Interviewer: The target is a YpoC family protein from an unclassified Peribacillus: MTDLNSLNVPAELDDPFFFPNEIEPLKKEDYQEWRNPSEVEVFSYELLFYMGEEVYSPWKSGDMHIPELFEKWRLIKKDCELFFSNRKAGLALEPMKEGIGLFFSAVYWMNEIPVKLNAWKKQMEACPVKPINLVERLSFIMERPAFYHSFRQLSELFIELEKLFVRNKLRKAKKGLSG

The starting design is a 94-residue minibinder: SLRRQLRRLAGHAEDAGVRAELRRLLRAFRAEGGIFDPDLDEDVEPDSPQGVIVQALVQFMAERGIPLESLSSEEALQEVLNDFFMANDDVLYA

Backbone model:
Amino acid sequence: MTDLNSLNVPAELDDPFFFPNEIEPLKKEDYQEWRNPSEVEVFSYELLFYMGEEVYSPWKSGDMHIPELFEKWRLIKKDCELFFSNRKAGLALEPMKEGIGLFFSAVYWMNEIPVKLNAWKKQMEACPVKPINLVERLSFIMERPAFYHSFRQLSELFIELEKLFVRNKLRKAKKGLSG
Amino acid sequence: SLRRQLRRLAGHAEDAGVRAELRRLLRAFRAEGGIFDPDLDEDVEPDSPQGVIVQALVQFMAERGIPLESLSSEEALQEVLNDFFMANDDVLYA
Repeated sequence: MTDLNSLNVPAELDDPFFFPNEIEPLKKEDYQEWRNPSEVEVFSYELLFYMGEEVYSPWKSGDMHIPELFEKWRLIKKDCELFFSNRKAGLALEPMKEGIGLFFSAVYWMNEIPVKLNAWKKQMEACPVKPINLVERLSFIMERPAFYHSFRQLSELFIELEKLFVRNKLRKAKKGLSG
Repeated sequence: SLRRQLRRLAGHAEDAGVRAELRRLLRAFRAEGGIFDPDLDEDVEPDSPQGVIVQALVQFMAERGIPLESLSSEEALQEVLNDFFMANDDVLYA
């Protein structure tokens, strides 16, 4: 019998960049409604979803939640700026991983699907709404997350994604009026 | 000679990972303007964007007394590159 406190990461999220170890159990009761990104770990909704639990699905209402992902990124960005400017690049590693995870969530939810980390390169290439050259740029960032250049590139990706979010939201609103 | 000095350092790096990262950095600079060491790459112009960036990096290191040989570890490479990119942020990311 498997220990109830010892869980394996679902295959869809089994990526050592984000999940190098076994995970702490989550209480599905805490994920029945939307929670601010400052209160939850990245991918918590997908984690429970892929474990077969009935939980809130933020990717079905992404337009309502993606702005809070952008707000959390702005807080992380400020922390990283301080860590790099104080020559503490090692301290930027975990905030950068969180920022990259928020970026994953924003791209996938903008395309109305839950995050899948296995084969993410093929999936992001197939996404109709995404920054240009996304897979190449994001691959570089994930290879060296404590480089200042990676931080600047991630910052640029978020700026581009926010512009795409506004355009995509307007495009959907226009179709609703025509419909 | 700047590119030759970086190539020499890459050949003398004690850690295979540091050598690979330094060569990756040189290839990344090349992709934006074609930087070549005559012994490793061909037809790299000193006036190209990559050539200018590499020259600025070595000058940055020289002004701060940072020997090229110090780029022999991942930590040293990361620190110097972070310092260089931050010091030139307004030019590199404008």

Where do they meet?

Designer: Mainly along the binder's fourth helix, which lies against target F84, F147, Y148 and H149, near arginines R87, R144 and R152. Every structure and binding effect here is computed, not measured.

Interviewer: The template is the best design so far, initially the start. Do R to K at position 24 and D to P at 89 strengthen or weaken the complex?

Designer: R24 sits near the like-charged target R144, while D89 bonds to target Y148 and R152. The pair is predicted to weaken it greatly, leaving no reliable pose. Proline lacks the carboxylate and may distort the helix.

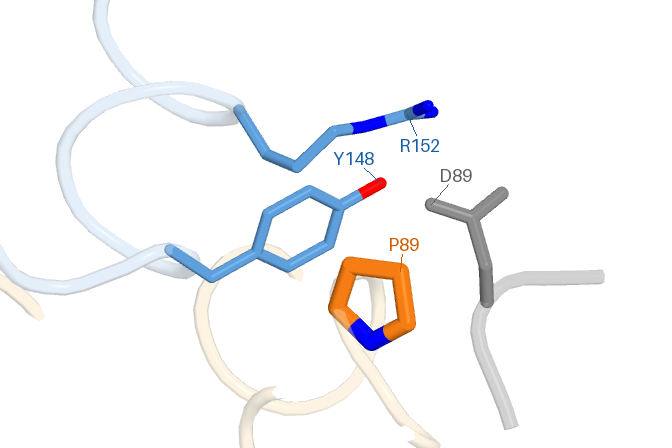
D to P at 89 overlaid on the template's pose, with the old side chain gray, the new orange, and target Y148 and R152 blue. Dashes in these pictures mark polar contacts in a single prediction; the text goes by what most predictions agree on, which may be fewer bonds.

Interviewer: With D to S at 83 and Y to E at 93, does it bind less well?

Designer: D83 forms a salt bridge with target R87; Y93 rests against target Y148, H149 and R152. Yes, far less well in prediction, with no trustworthy placement. Losing either the charge pair or the ring could explain it.

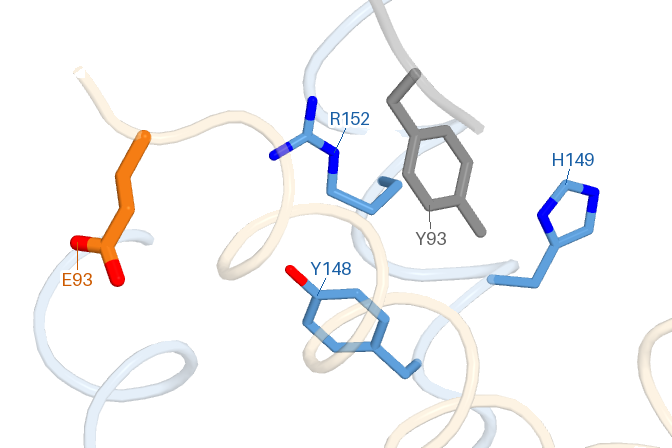
Y to E at 93 overlaid on the template's pose, beside target Y148, H149 and R152.

Interviewer: Imagine only E to K at 79 and M to A at 86. How does affinity compare?

Designer: E79 pairs with target R87, and M86 touches target F84 and Y148. Predicted affinity is much lower, the pose uncertain. Lysine may repel the arginine, and alanine probably leaves a gap.

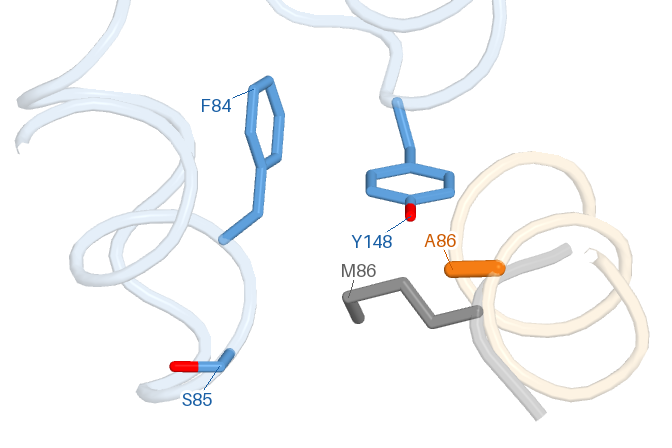
M to A at 86 overlaid on the template's pose, near target F84, S85 and Y148.

Interviewer: What do E to A at 21 and Q to E at 78 do to the complex?

Designer: E21, in helix two, contacts target R144 and F147; Q78 lies against target A146 and F147. The mutations strengthen the modelled complex greatly, making this the template. Neither new residue keeps a steady contact, but the binder shifts: its P38 and D39 reach target R144, and its G34 backbone bonds to target H149. That rearrangement may explain the gain.

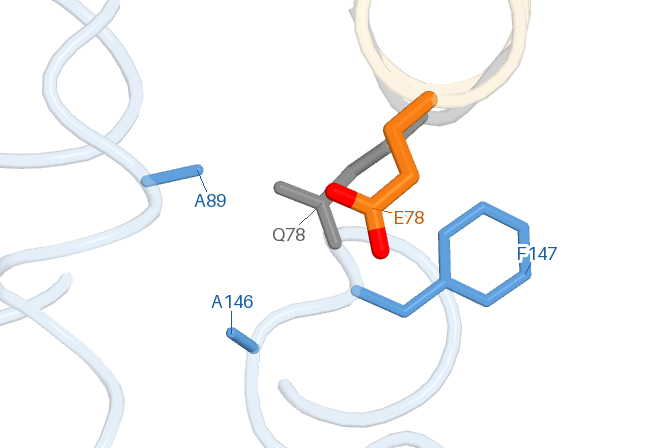
Q to E at 78, with target A89, A146 and F147.

Interviewer: Is binding poorer with F to M at 29 and E to L at 79?

Designer: F29 grazes target H149, and E79 still pairs with target R87. Yes, predicted binding is far poorer, with no dependable pose. Both replacements tried at 79 remove its negative charge, which may matter, though neither comes alone.

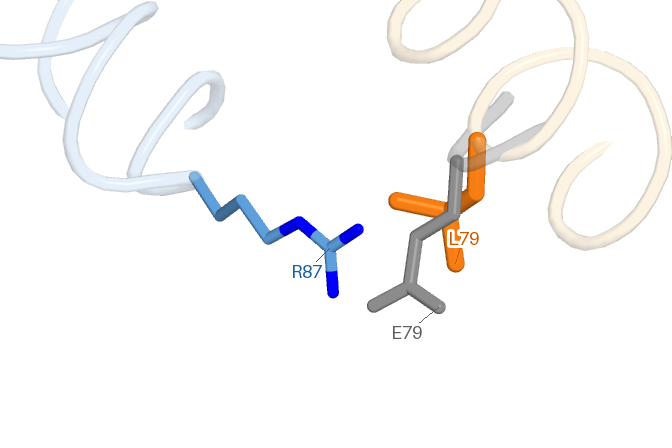
E to L at 79, beside target R87.

Interviewer: Suppose I to F at 35 and A to I at 94. What of affinity?

Designer: Both are loop residues; I35 touches target R137, while A94 has no regular partner. Computed affinity is much lower and the placement unclear. The contacts offer no clear reason.

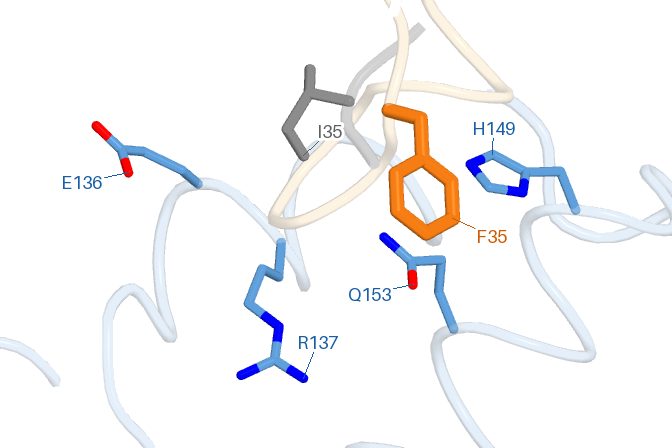
I to F at 35 overlaid on the template's pose, near target E136, R137, H149 and Q153.

Interviewer: Do L to A at 22 and F to Y at 85 help or hurt?

Designer: L22 has no steady target contact; F85 sits against target F147, Y148 and H149. They are predicted to hurt badly, and no convincing pose emerges. Alanine might loosen the binder's own packing, or the added hydroxyl might fit poorly.

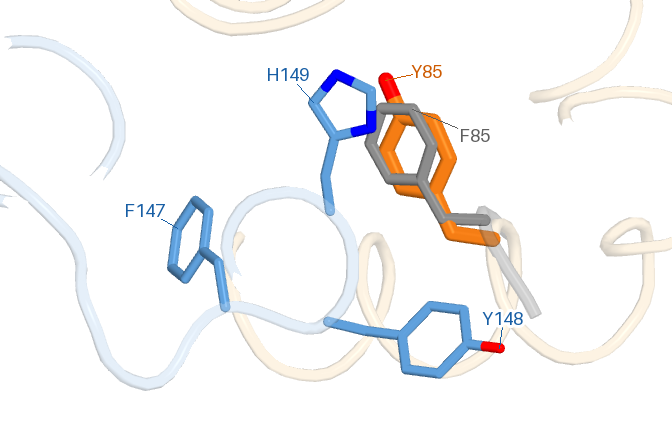
F to Y at 85, with target F147, Y148 and H149.

Interviewer: Does N to L at 82, with A to E at 94, bind less well?

Designer: N82 hydrogen-bonds to the backbone of target Y148, while A94 has no lasting contact. Yes, far less well by prediction, without a reliable pose. Leucine's side chain cannot make that bond, a plausible cause.

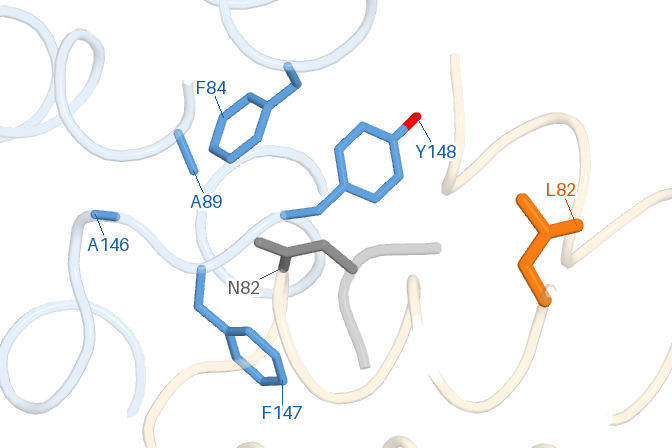
N to L at 82 overlaid on the template's pose, near target F84, A146, F147 and Y148.

Interviewer: Picture I to M at 35 and F to W at 85. Higher affinity or lower?

Designer: I35 touches target R137, and F85 the aromatic cluster. Predicted affinity is much lower. Yet tryptophan keeps the same partners and methionine adds target E136 and F140, so contacts don't explain the loss.

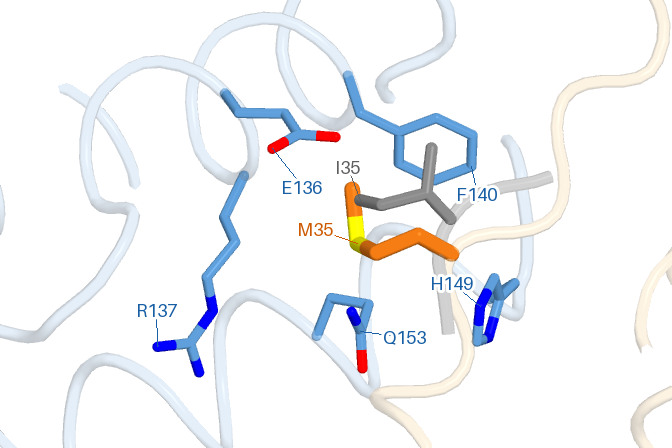
I to M at 35, among target E136, R137, F140, H149 and Q153.

Interviewer: Do F to L at 29 and P to A at 38 tighten or loosen the complex?

Designer: F29 brushes target H149, and P38 leans on target R144. The modelled complex loosens greatly. Leucine just skims target F147, alanine loses contact, and the shifted binder gives up its G34 and D39 bonds. Proline may have been holding that loop in shape.

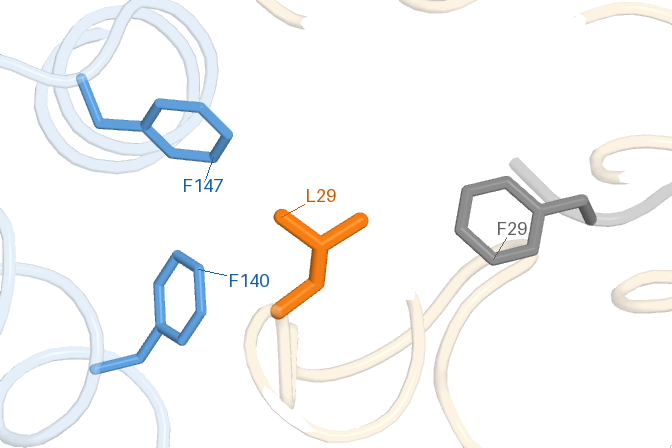
F to L at 29, the old binder overlaid on the new pose, with target F140 and F147.

Interviewer: Is binding worse with E to A at 14 and L to F at 40?

Designer: Neither original residue steadily touches the target. No, predicted binding is far better, and this becomes the template. The replacements make no steady contact either, but the binder moves. Its G34, P38 and D39 contacts go, while in helix two V18 meets target H149 and R19 meets target E136 and R137. The effect seems indirect, and neither mutation can be credited alone.

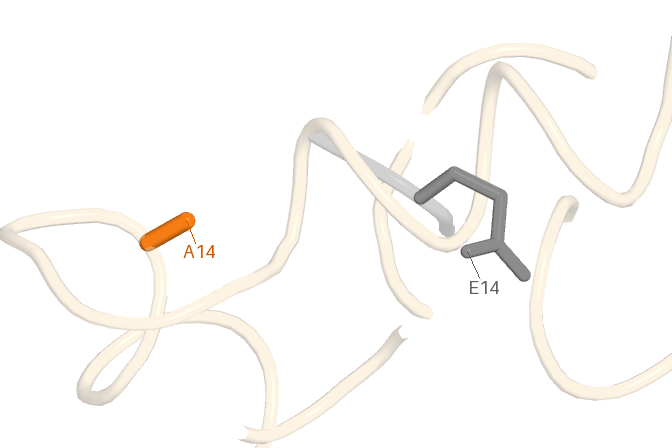
E to A at 14, the old binder overlaid on the new pose, with no target residue close enough to draw.

Interviewer: Imagine L to F at 26 and F to Y at 85. How does affinity compare?

Designer: L26 now rests on target R144 and F147, and F85 on target H149. Expected affinity is much lower. Tyrosine touches more of the aromatic cluster, but F26 only grazes target H149, and binder V18 and R19 lose contacts. The extra bulk may displace helix two.

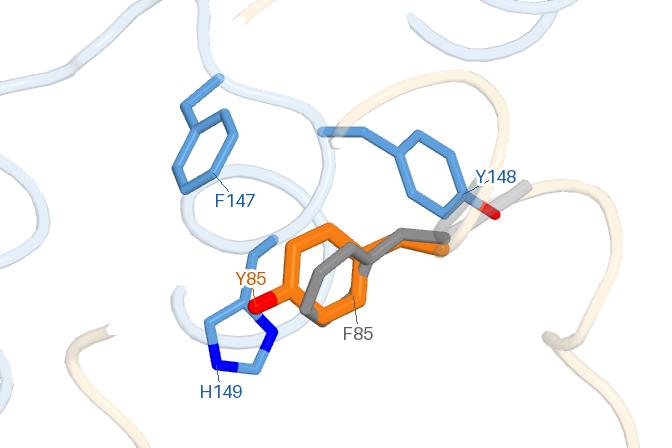
F to Y at 85, beside target F147, Y148 and H149.

Interviewer: Does R to T at 19, again with F to Y at 85, strengthen the complex?

Designer: R19 pairs with target E136, bonds to Q153 and lies along R137 and F140; F85 touches target H149. The predicted complex is far weaker. Tyrosine adds target Y148, but threonine, short and uncharged, holds nothing steadily, and binder V18 and L22 lose contacts. Helix two probably loses an anchor.

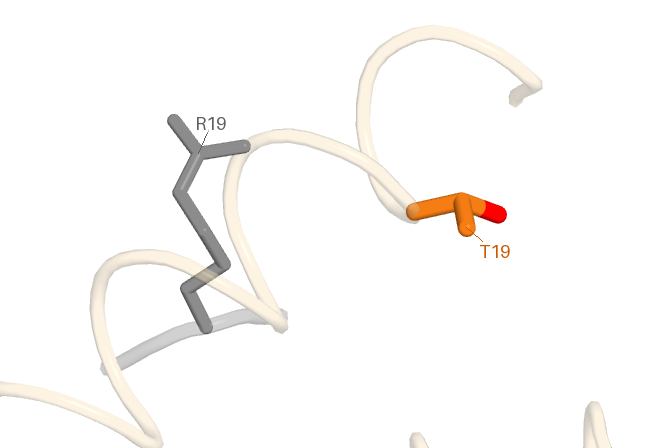
R to T at 19, the old binder overlaid on the new pose, with no target residue near enough to show.

Interviewer: With A to E at 21 and E to A at 78, does it bind less well?

Designer: A21 has no steady partner, but in this pose E78 pairs with target R144 and touches F147. Yes, far less well in the model. E21 finds no partner, and A78 merely skims target F147, so the lost salt bridge is a likely contributor.

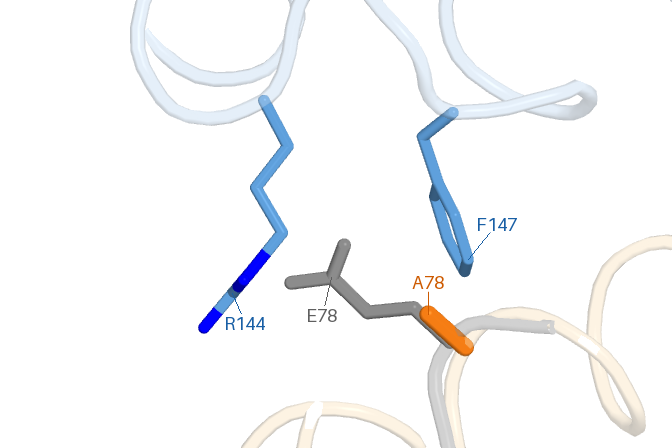
E to A at 78, with target R144 and F147.

Interviewer: Take V to Q at 18 and L to M at 26. Where does affinity go?

Designer: V18 touches target H149, and L26 target R144 and F147. Computed affinity is much lower. Both positions lose contact, as does binder R19 with target E136, R137 and F140. Compact, branched hydrophobic side chains may seat this helix better.

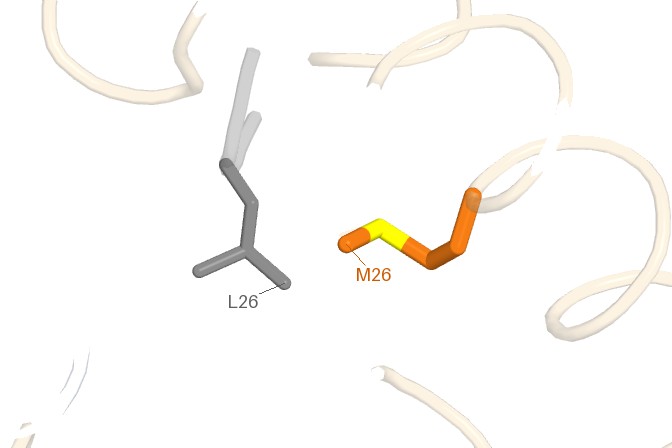
L to M at 26, the old binder overlaid on the new pose, with no target residue within drawing range.

Interviewer: Do R to Y at 23 and M to D at 86 strengthen or weaken it?

Designer: R23 bridges target E136 and E143 and rests on F140; M86 touches target F84 and Y148. The prediction is a much weaker complex with no credible pose. Tyrosine cannot replace the salt bridges, and aspartate probably suits the aromatic patch poorly.

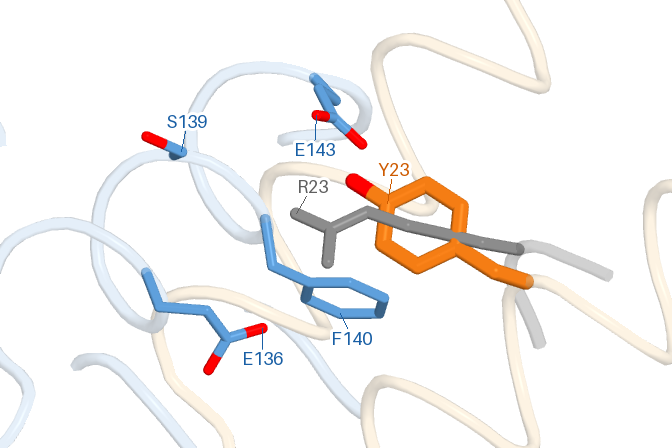
R to Y at 23 overlaid on the template's pose, near target E136, S139, F140 and E143.

Interviewer: Which design comes out best?

Designer: The one carrying E to A at 14 and 21, L to F at 40, and Q to E at 78: SLRRQLRRLAGHAADAGVRAALRRLLRAFRAEGGIFDPDFDEDVEPDSPQGVIVQALVQFMAERGIPLESLSSEEALEEVLNDFFMANDDVLYA

It is predicted to bind far better than the start, with a confidently modelled interface.

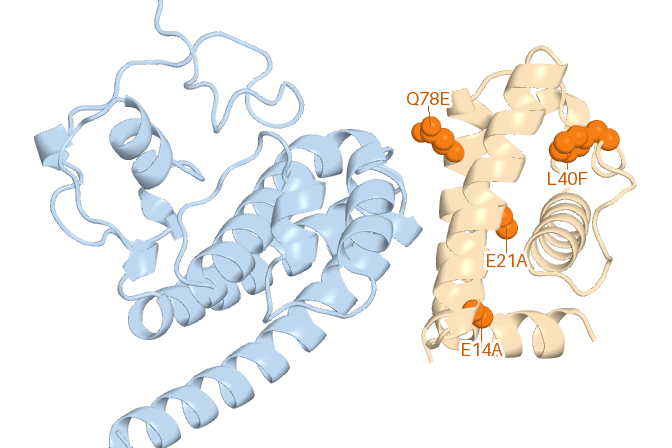
The whole final complex, target pale blue and binder pale orange, with side chains that differ from the start as orange spheres.

Interviewer: What does this target want from a binder?

Designer: The predictions favor two helices on its surface. In binder helix four, they favor acids at 74, 78, 83 and 89 facing target arginines, N82 bonding to target backbone, and F85, M86 and Y93 against the aromatic patch. In helix two, they favor arginines at 19 and 23 for the target's glutamates, and hydrophobic V18, L22 and L26 against target F140, F147 and H149.

They disfavor removing those charges, proline at 89, larger rings at 26 or 85, and small or charged residues at 86. Mutations always come in pairs here, so each single-position preference remains an inference.